The starting design is a nanobody that sits against a lipoprotein from Limosilactobacillus, using its framework as well as its CDR loops. Read every effect on binding here as a prediction drawn from computed structures, with nothing measured.

Target sequence: MIIIAGCQNRQSVKVAYQNANQVQTALNQNKQLNGKYVKIKVTSVVTNDNYGYVMKSNDDDQQLRFVSKEKPKVKSGQTVTLKISSVEGNLGTYIIRYRNLTIN

Starting nanobody: EVQLQASGGGLVQAGGSLRLSCAASRSNIENSNNGWYRQAPGKQRELVASIRRNDFIFYPDSVKGRFAISRDNAENTVYLQMNSLKPEDTAVYYCNTTERLVNQFWGQGTQVTVSS

Predicted structure:
Amino acid sequence: MIIIAGCQNRQSVKVAYQNANQVQTALNQNKQLNGKYVKIKVTSVVTNDNYGYVMKSNDDDQQLRFVSKEKPKVKSGQTVTLKISSVEGNLGTYIIRYRNLTIN
Amino acid sequence: EVQLQASGGGLVQAGGSLRLSCAASRSNIENSNNGWYRQAPGKQRELVASIRRNDFIFYPDSVKGRFAISRDNAENTVYLQMNSLKPEDTAVYYCNTTERLVNQFWGQGTQVTVSS
Repeated sequence: MIIIAGCQNRQSVKVAYQNANQVQTALNQNKQLNGKYVKIKVTSVVTNDNYGYVMKSNDDDQQLRFVSKEKPKVKSGQTVTLKISSVEGNLGTYIIRYRNLTIN
Repeated sequence: EVQLQASGGGLVQAGGSLRLSCAASRSNIENSNNGWYRQAPGKQRELVASIRRNDFIFYPDSVKGRFAISRDNAENTVYLQMNSLKPEDTAVYYCNTTERLVNQFWGQGTQVTVSS
């Protein structure tokens, strides 16, 4: 009897927003994004004394900042999927905490 | 606490212009982030312009090139110049001052109505 170890696709979540522009638009409209999965292309990762590690996804300046205390295992140019935990900010500038980061 | 007085709304024909003002008290707008939202009946409130304390400015595509935000620190007032107005710009416009990303203060709305 051969026991076949299951190889299952664990990446079967419904992604609510397919790119950073969709996330930005929804936040500019005050939509609630907590708990939703989003797909973004990471343009850079930097450090900040207050937030730890900051993934940027849009143009260099001013839109979305995805923050974590632990260094994300991601390189510039990669597309990731993540689950939004919380959002703070307004007026086009948002600090987003997340979990379940996966490389696409 | 912080009080915001929005004014300058009114009725205007399509293609026209209006200038909204948001006068602040008990807050120094130079050290805050400021902006304008709008809300049409039955729709979500949406951001239309912002200016941060470092003078970085943001516009969504729907108004970029037509609206201009500015501030006068001596008058403690934020302005929204609205040009080339379209009927879809009809909404109540609200100014917002946000301190330290989290302490939000809202003005009372001013109605803008754009007739075709």

Numbering runs sequentially along each chain, without an antibody scheme. The interface centres on the target's loop around Leu91. The nanobody's Tyr37 and Ser50 hydrogen-bond to the Leu91 backbone, and Leu47 packs against that residue while making a backbone hydrogen bond with the target's helical Asn28. From CDR3, Asn96, Thr98 and Gln104 hydrogen-bond to target Asn90. In CDR2, Arg52 reaches target Gln62 and Thr93, Phe56 rests on Asp61, and Phe58 on Asn28. Each design changes the nanobody and is compared with the reference, the best design so far.

The first design makes R52L in CDR2 and is predicted to bind better than the start. Arginine hydrogen-bonds to the target's Thr93 and Gln62 backbone. Leucine gives this up and simply packs on Thr93, while the nanobody's Leu101 gains contact with target Ile95. A compact nonpolar side chain may suit threonine's methyl group better than a long, flexible, charged one. This design becomes the reference.

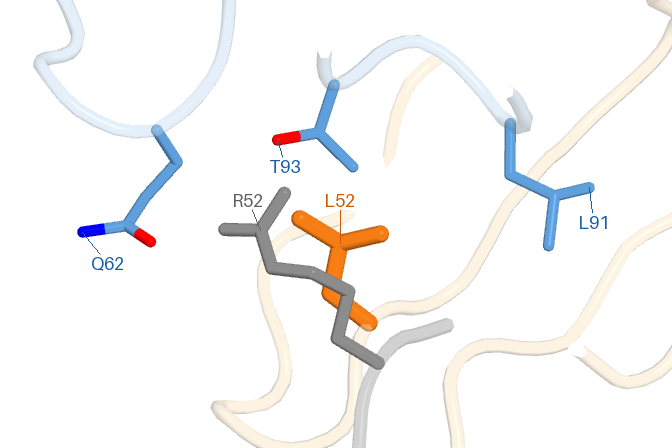
R52L beside target Gln62, Leu91 and Thr93, with the old side chain gray, the new one orange and target residues blue. Each close-up shows one of several predicted models, with close polar atoms joined by dashes; the discussion ignores those that don't recur across predictions.

The model suggests that N33S, in CDR1, leaves affinity far lower. Asn33 only grazes target Leu91 and Thr93, yet with serine no reliable binding arrangement emerges. Such light contact does not explain the loss; asparagine may help shape the nanobody's own loop. The reference stays.

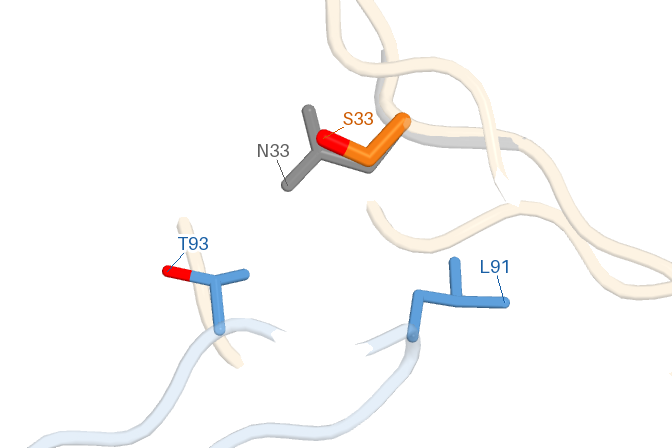
N33S overlaid on the reference pose, near target Leu91 and Thr93.

The F56H variant is expected to gain affinity. In the reference, this CDR2 phenylalanine lies against target Asp60 and Gln63, whereas histidine packs on Gln62. A smaller, polar ring plausibly fits this acidic, amide-rich loop. F56H joins R52L in the new reference.

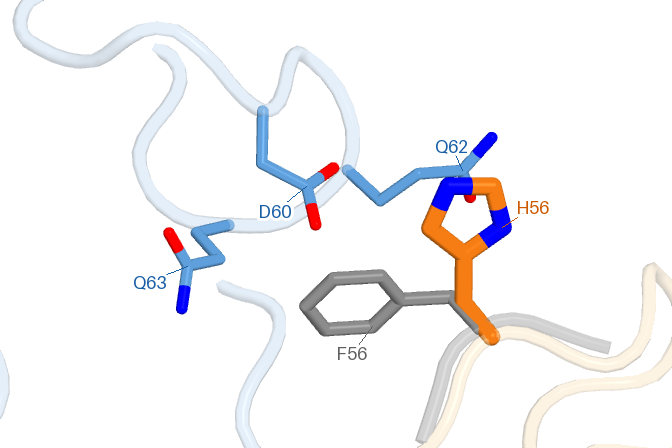
F56H with target Asp60, Gln62 and Gln63.

After N34Y in CDR1, the modelled interface is much less stable. Asn34 scarcely meets target Leu91, and the tyrosine variant finds no convincing placement. The large ring may crowd the site or disturb the nanobody's fold, and it is not kept.

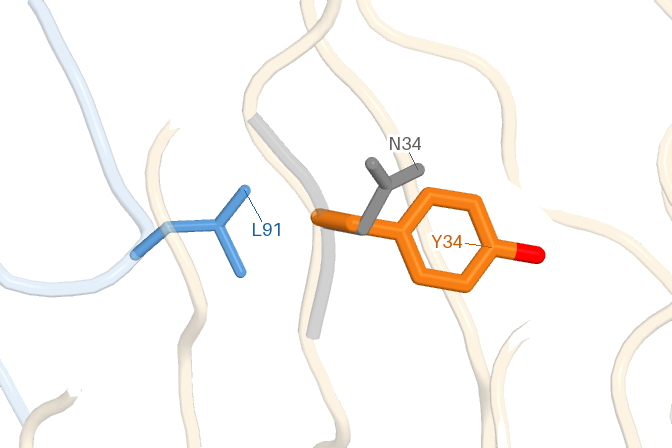
N34Y superimposed on the reference pose, beside target Leu91.

Pairing G35Y with L52W gives a far worse prediction than the reference. Gly35 in CDR1 just brushes target Leu91, and Leu52 packs on Thr93; with both made aromatic, the model cannot settle on a complex. Excess bulk is a likely cause, though either change could be responsible. Neither is retained.

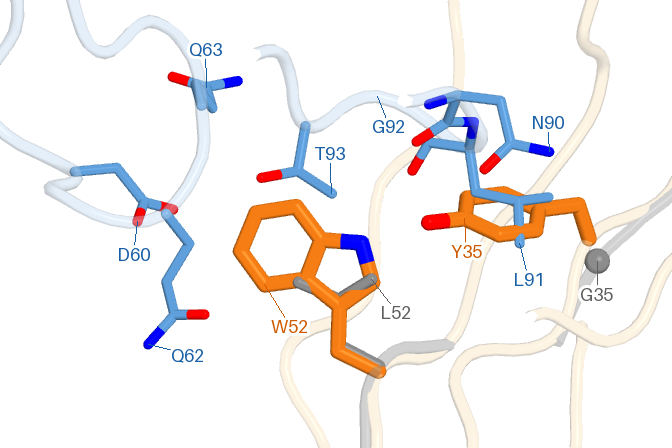
G35Y and L52W placed on the reference pose, with target residues including Gln62, Leu91 and Thr93.

According to the model, N34Y with T98M lowers affinity sharply. Methionine cannot reproduce Thr98's hydrogen bond to target Asn90, and no dependable pose remains. Since N34Y does the same alone, this rejected pair says little about position 98.

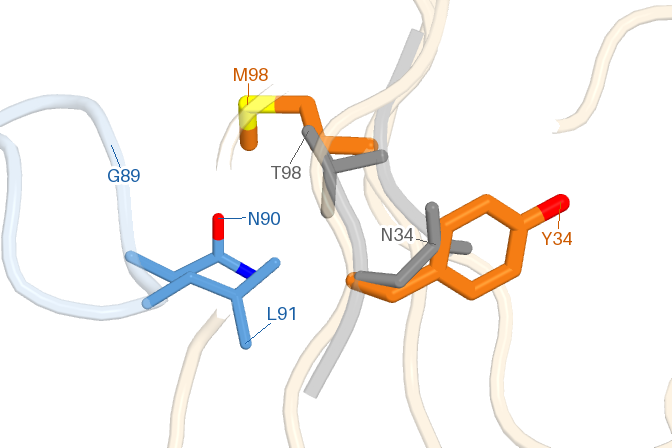
N34Y and T98M overlaid on the reference pose, by target Gly89, Asn90 and Leu91.

The F58D variant is predicted to lose much of its affinity. Phe58, in CDR2, now packs on target Gln63, and aspartate leaves the binding mode uncertain. It removes a broad nonpolar surface and brings negative charge toward a loop already rich in aspartates, either of which could hurt. Phenylalanine stays.

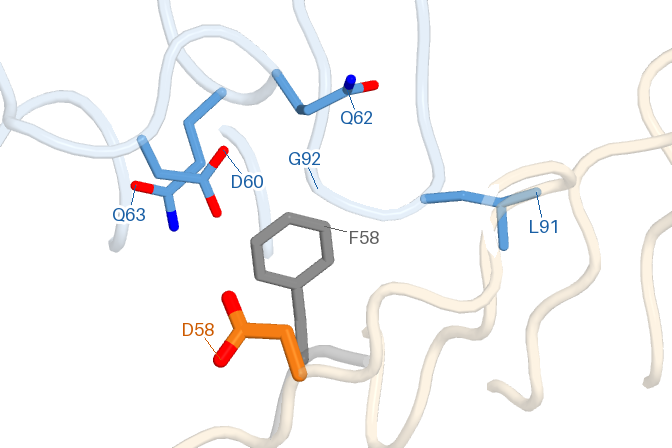
F58D set on the reference pose, with target residues including Asp60, Gln63 and Gly92.

With R53G and H56M, both in CDR2, the computed interface is less stable. Position 53 has no lasting target contact as arginine or glycine, while Met56 lies on target Asp60 where histidine lay on Gln62. Losing the ring, loosening the loop or removing a positive charge near acidic residues could each contribute. Both changes are dropped.

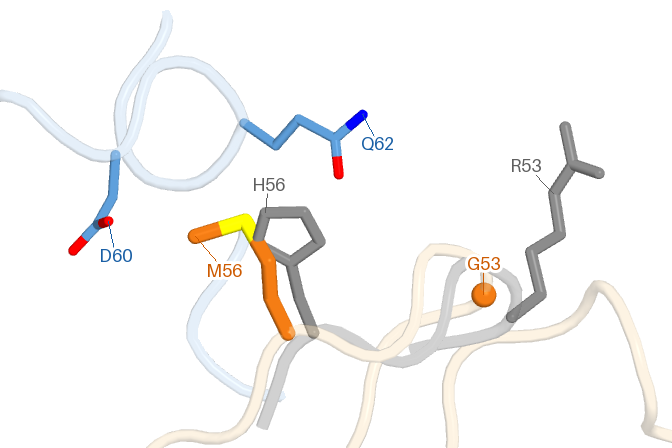
R53G and H56M with target Asp60 and Gln62.

N96Q, in CDR3, comes out far worse than the reference in predicted binding. Asn96 hydrogen-bonds to target Asn90 and packs on Leu91. Glutamine offers the same amide one carbon farther out, yet yields no trustworthy complex, suggesting that reach matters here. The reference is unchanged.

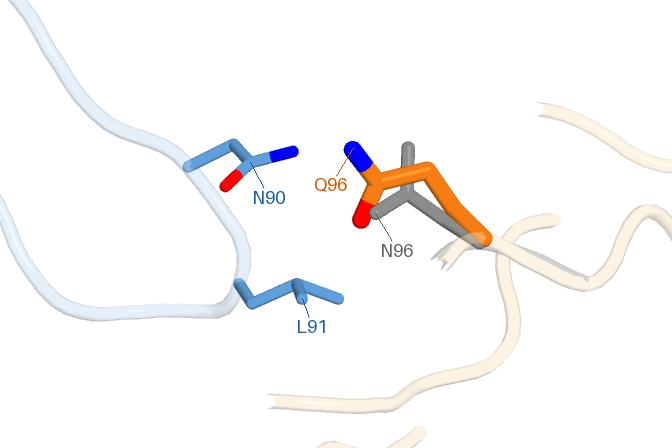
N96Q overlaid on the reference pose, beside target Asn90 and Leu91.

The model puts affinity far lower after G35L and S50T. Gly35 lies at the edge of target Leu91, and Ser50 in CDR2 both packs on that residue and hydrogen-bonds to its backbone. Threonine keeps a hydroxyl, but both changes add volume near Leu91, and the pose becomes unreliable. Their effects cannot be separated, and neither is kept.

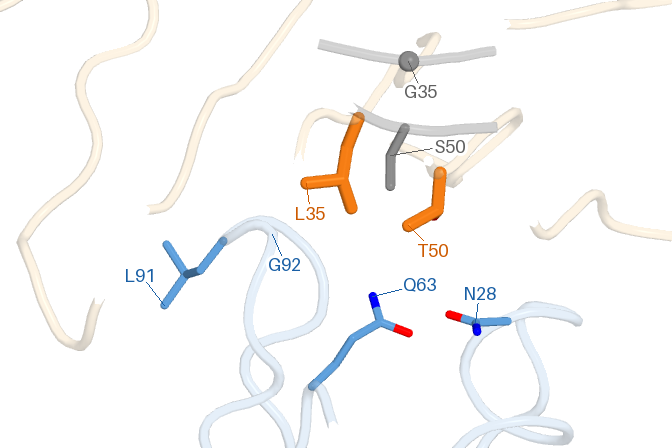
G35L and S50T with target Asn28, Gln63, Leu91 and Gly92.

The G35K variant is expected to lose affinity heavily. With lysine replacing glycine's slight touch on target Leu91, no clear pose survives, so a change here alone is enough to do the damage. Together with the tyrosine and leucine variants, this suggests that glycine leaves needed space. Gly35 stays.

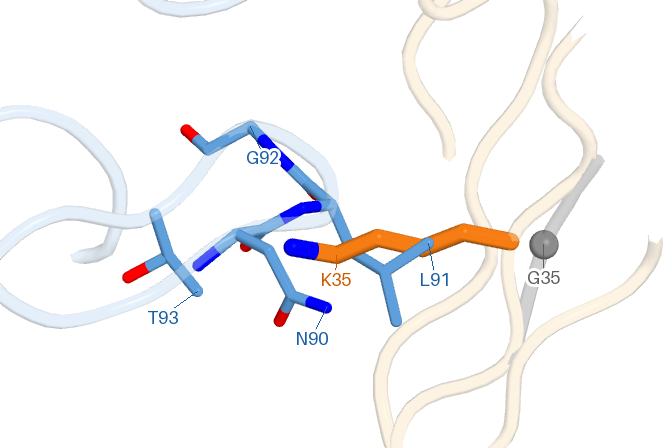
G35K superimposed on the reference pose, near target Asn90, Leu91, Gly92 and Thr93.

After F58I and N96L, the modelled interface is more stable. Ile58 keeps phenylalanine's contact with target Gln63 and adds Gly92. Leu96 still packs on Leu91 but gives up the hydrogen bond to Asn90, as does the nanobody's Gln104, while His56 gains one to target Gln62. Leucine branches at the same point as asparagine, unlike glutamine, so it may preserve the fit while giving Leu91 a nonpolar partner. Neither change can be credited alone, and both enter the reference.

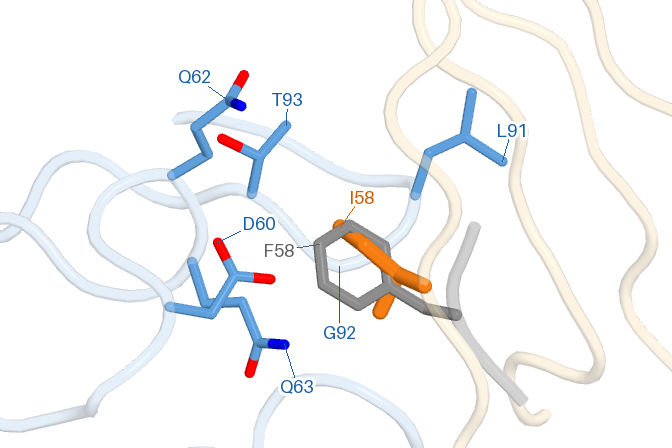
F58I with target residues including Gln63, Leu91 and Gly92.

Against this new reference, I58D is predicted to be far worse. Isoleucine's packing on target Gln63 and Gly92 gives way to an undetermined pose. Aspartate has now fared badly in place of both an aromatic and an aliphatic residue, which points to a need for nonpolar packing. Ile58 remains.

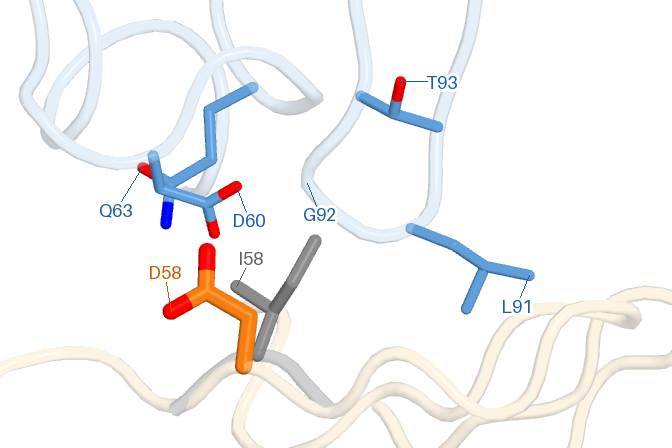
I58D overlaid on the reference pose, with target residues including Asp60, Gln63 and Gly92.

The model suggests that N33I lowers affinity. Isoleucine packs on target Leu91, which asparagine only skims, and Gln104 regains its hydrogen bond to target Asn90. However, the reference's hydrogen bonds from His56 to target Asp60 and Gln62 disappear, along with a backbone bond between Arg45 and target Asn30. A local gain may be shifting the whole nanobody unfavorably, so Asn33 stays.

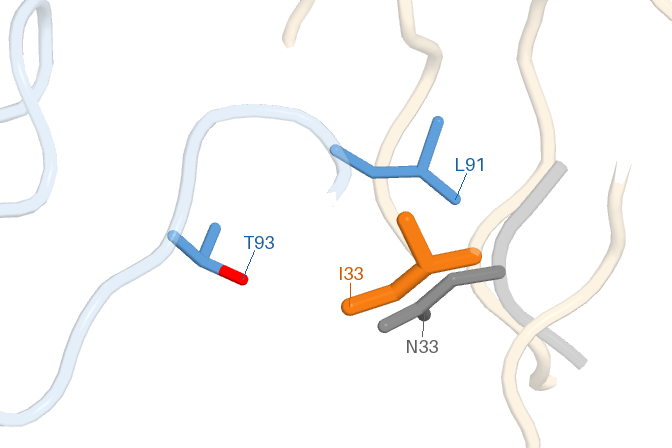
N33I beside target Leu91 and Thr93.

The L101S variant is expected to keep about the same affinity. Leu101 in CDR3 now rests on target Gly89, whereas serine makes no persistent contact. That packing apparently contributes little, and the reference keeps leucine.

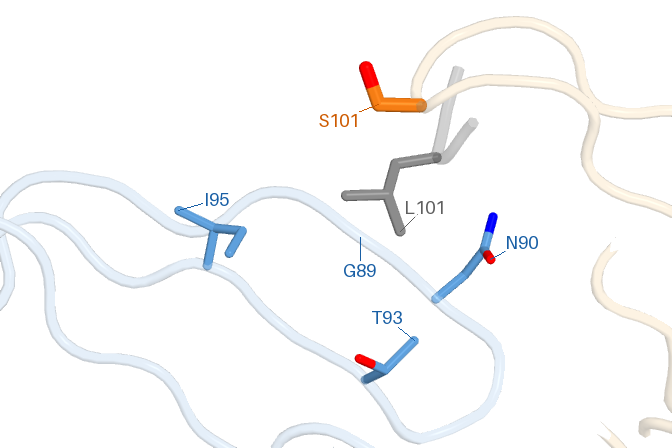
L101S with target Gly89, Asn90, Thr93 and Ile95.

With H56Y, the computed interface is about as stable as before. Histidine packs on and hydrogen-bonds to target Asp60 and Gln62. Tyrosine packs on Gln62 and Gln63 without those bonds, and Leu101 loses touch with target Gly89. The bonds therefore seem replaceable, perhaps by broader ring contact. His56 is retained.

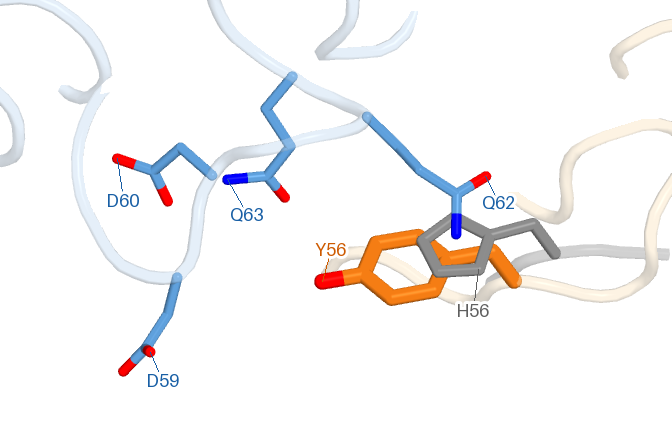
H56Y with target Asp59, Asp60, Gln62 and Gln63.

Combining G35W with S50V gives much worse predicted binding than the reference. Tryptophan adds great bulk where glycine hardly reaches target Leu91, and valine lacks the hydroxyl that Ser50 offers the Leu91 backbone. No credible pose results, and both are discarded. As with the other position 35 variants, crowding could suffice, so the effect of S50V remains unknown.

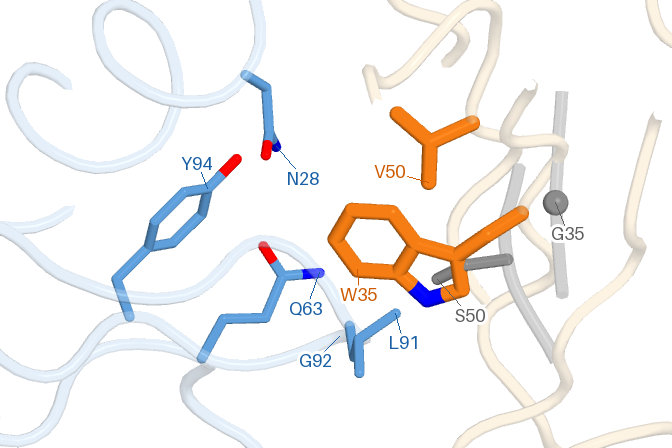
G35W and S50V with target residues including Leu91, Gly92 and Tyr94.

The best design overall carries R52L, F56H, F58I and N96L. It is predicted to bind far better than the start, with a confidently modelled interface.

Final nanobody: EVQLQASGGGLVQAGGSLRLSCAASRSNIENSNNGWYRQAPGKQRELVASILRNDHIIYPDSVKGRFAISRDNAENTVYLQMNSLKPEDTAVYYCLTTERLVNQFWGQGTQVTVSS

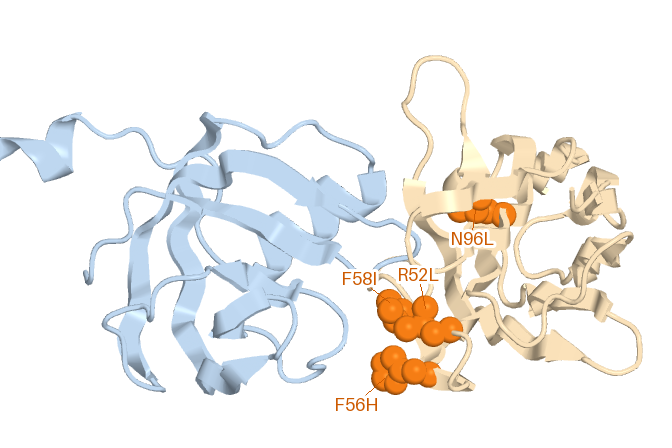
The final complex, with the target pale blue, the nanobody pale orange and side chains that differ from the start as orange spheres.

For this target, the predictions favor a close fit around its Leu91. The nanobody's Tyr37, Leu47, Ser50, Leu96 and Thr98 pack there, with Tyr37 and Ser50 also bonding to the backbone. Framework Arg45, Glu46 and Leu47 hold the target's Asn28 to Asn30 stretch. These framework residues are untested, and Ser50 and Thr98 are changed only alongside other positions, so keeping them rests on their contacts.

Medium-sized nonpolar side chains are favored at nanobody position 52, against target Thr93, and, as a pair, at 58 and 96, against the target's Gln63, Gly92 and Leu91. Position 56 does well with a polar ring, histidine or tyrosine, facing target Gln62, which Asn54 also hydrogen-bonds to in the final design. Position 101 tolerates either leucine or serine. The predictions argue against aspartate at 58, glutamine at 96, and the tested replacements for Asn33, Asn34 and Gly35, CDR1 residues that hardly contact the target yet appear to matter greatly to the fit.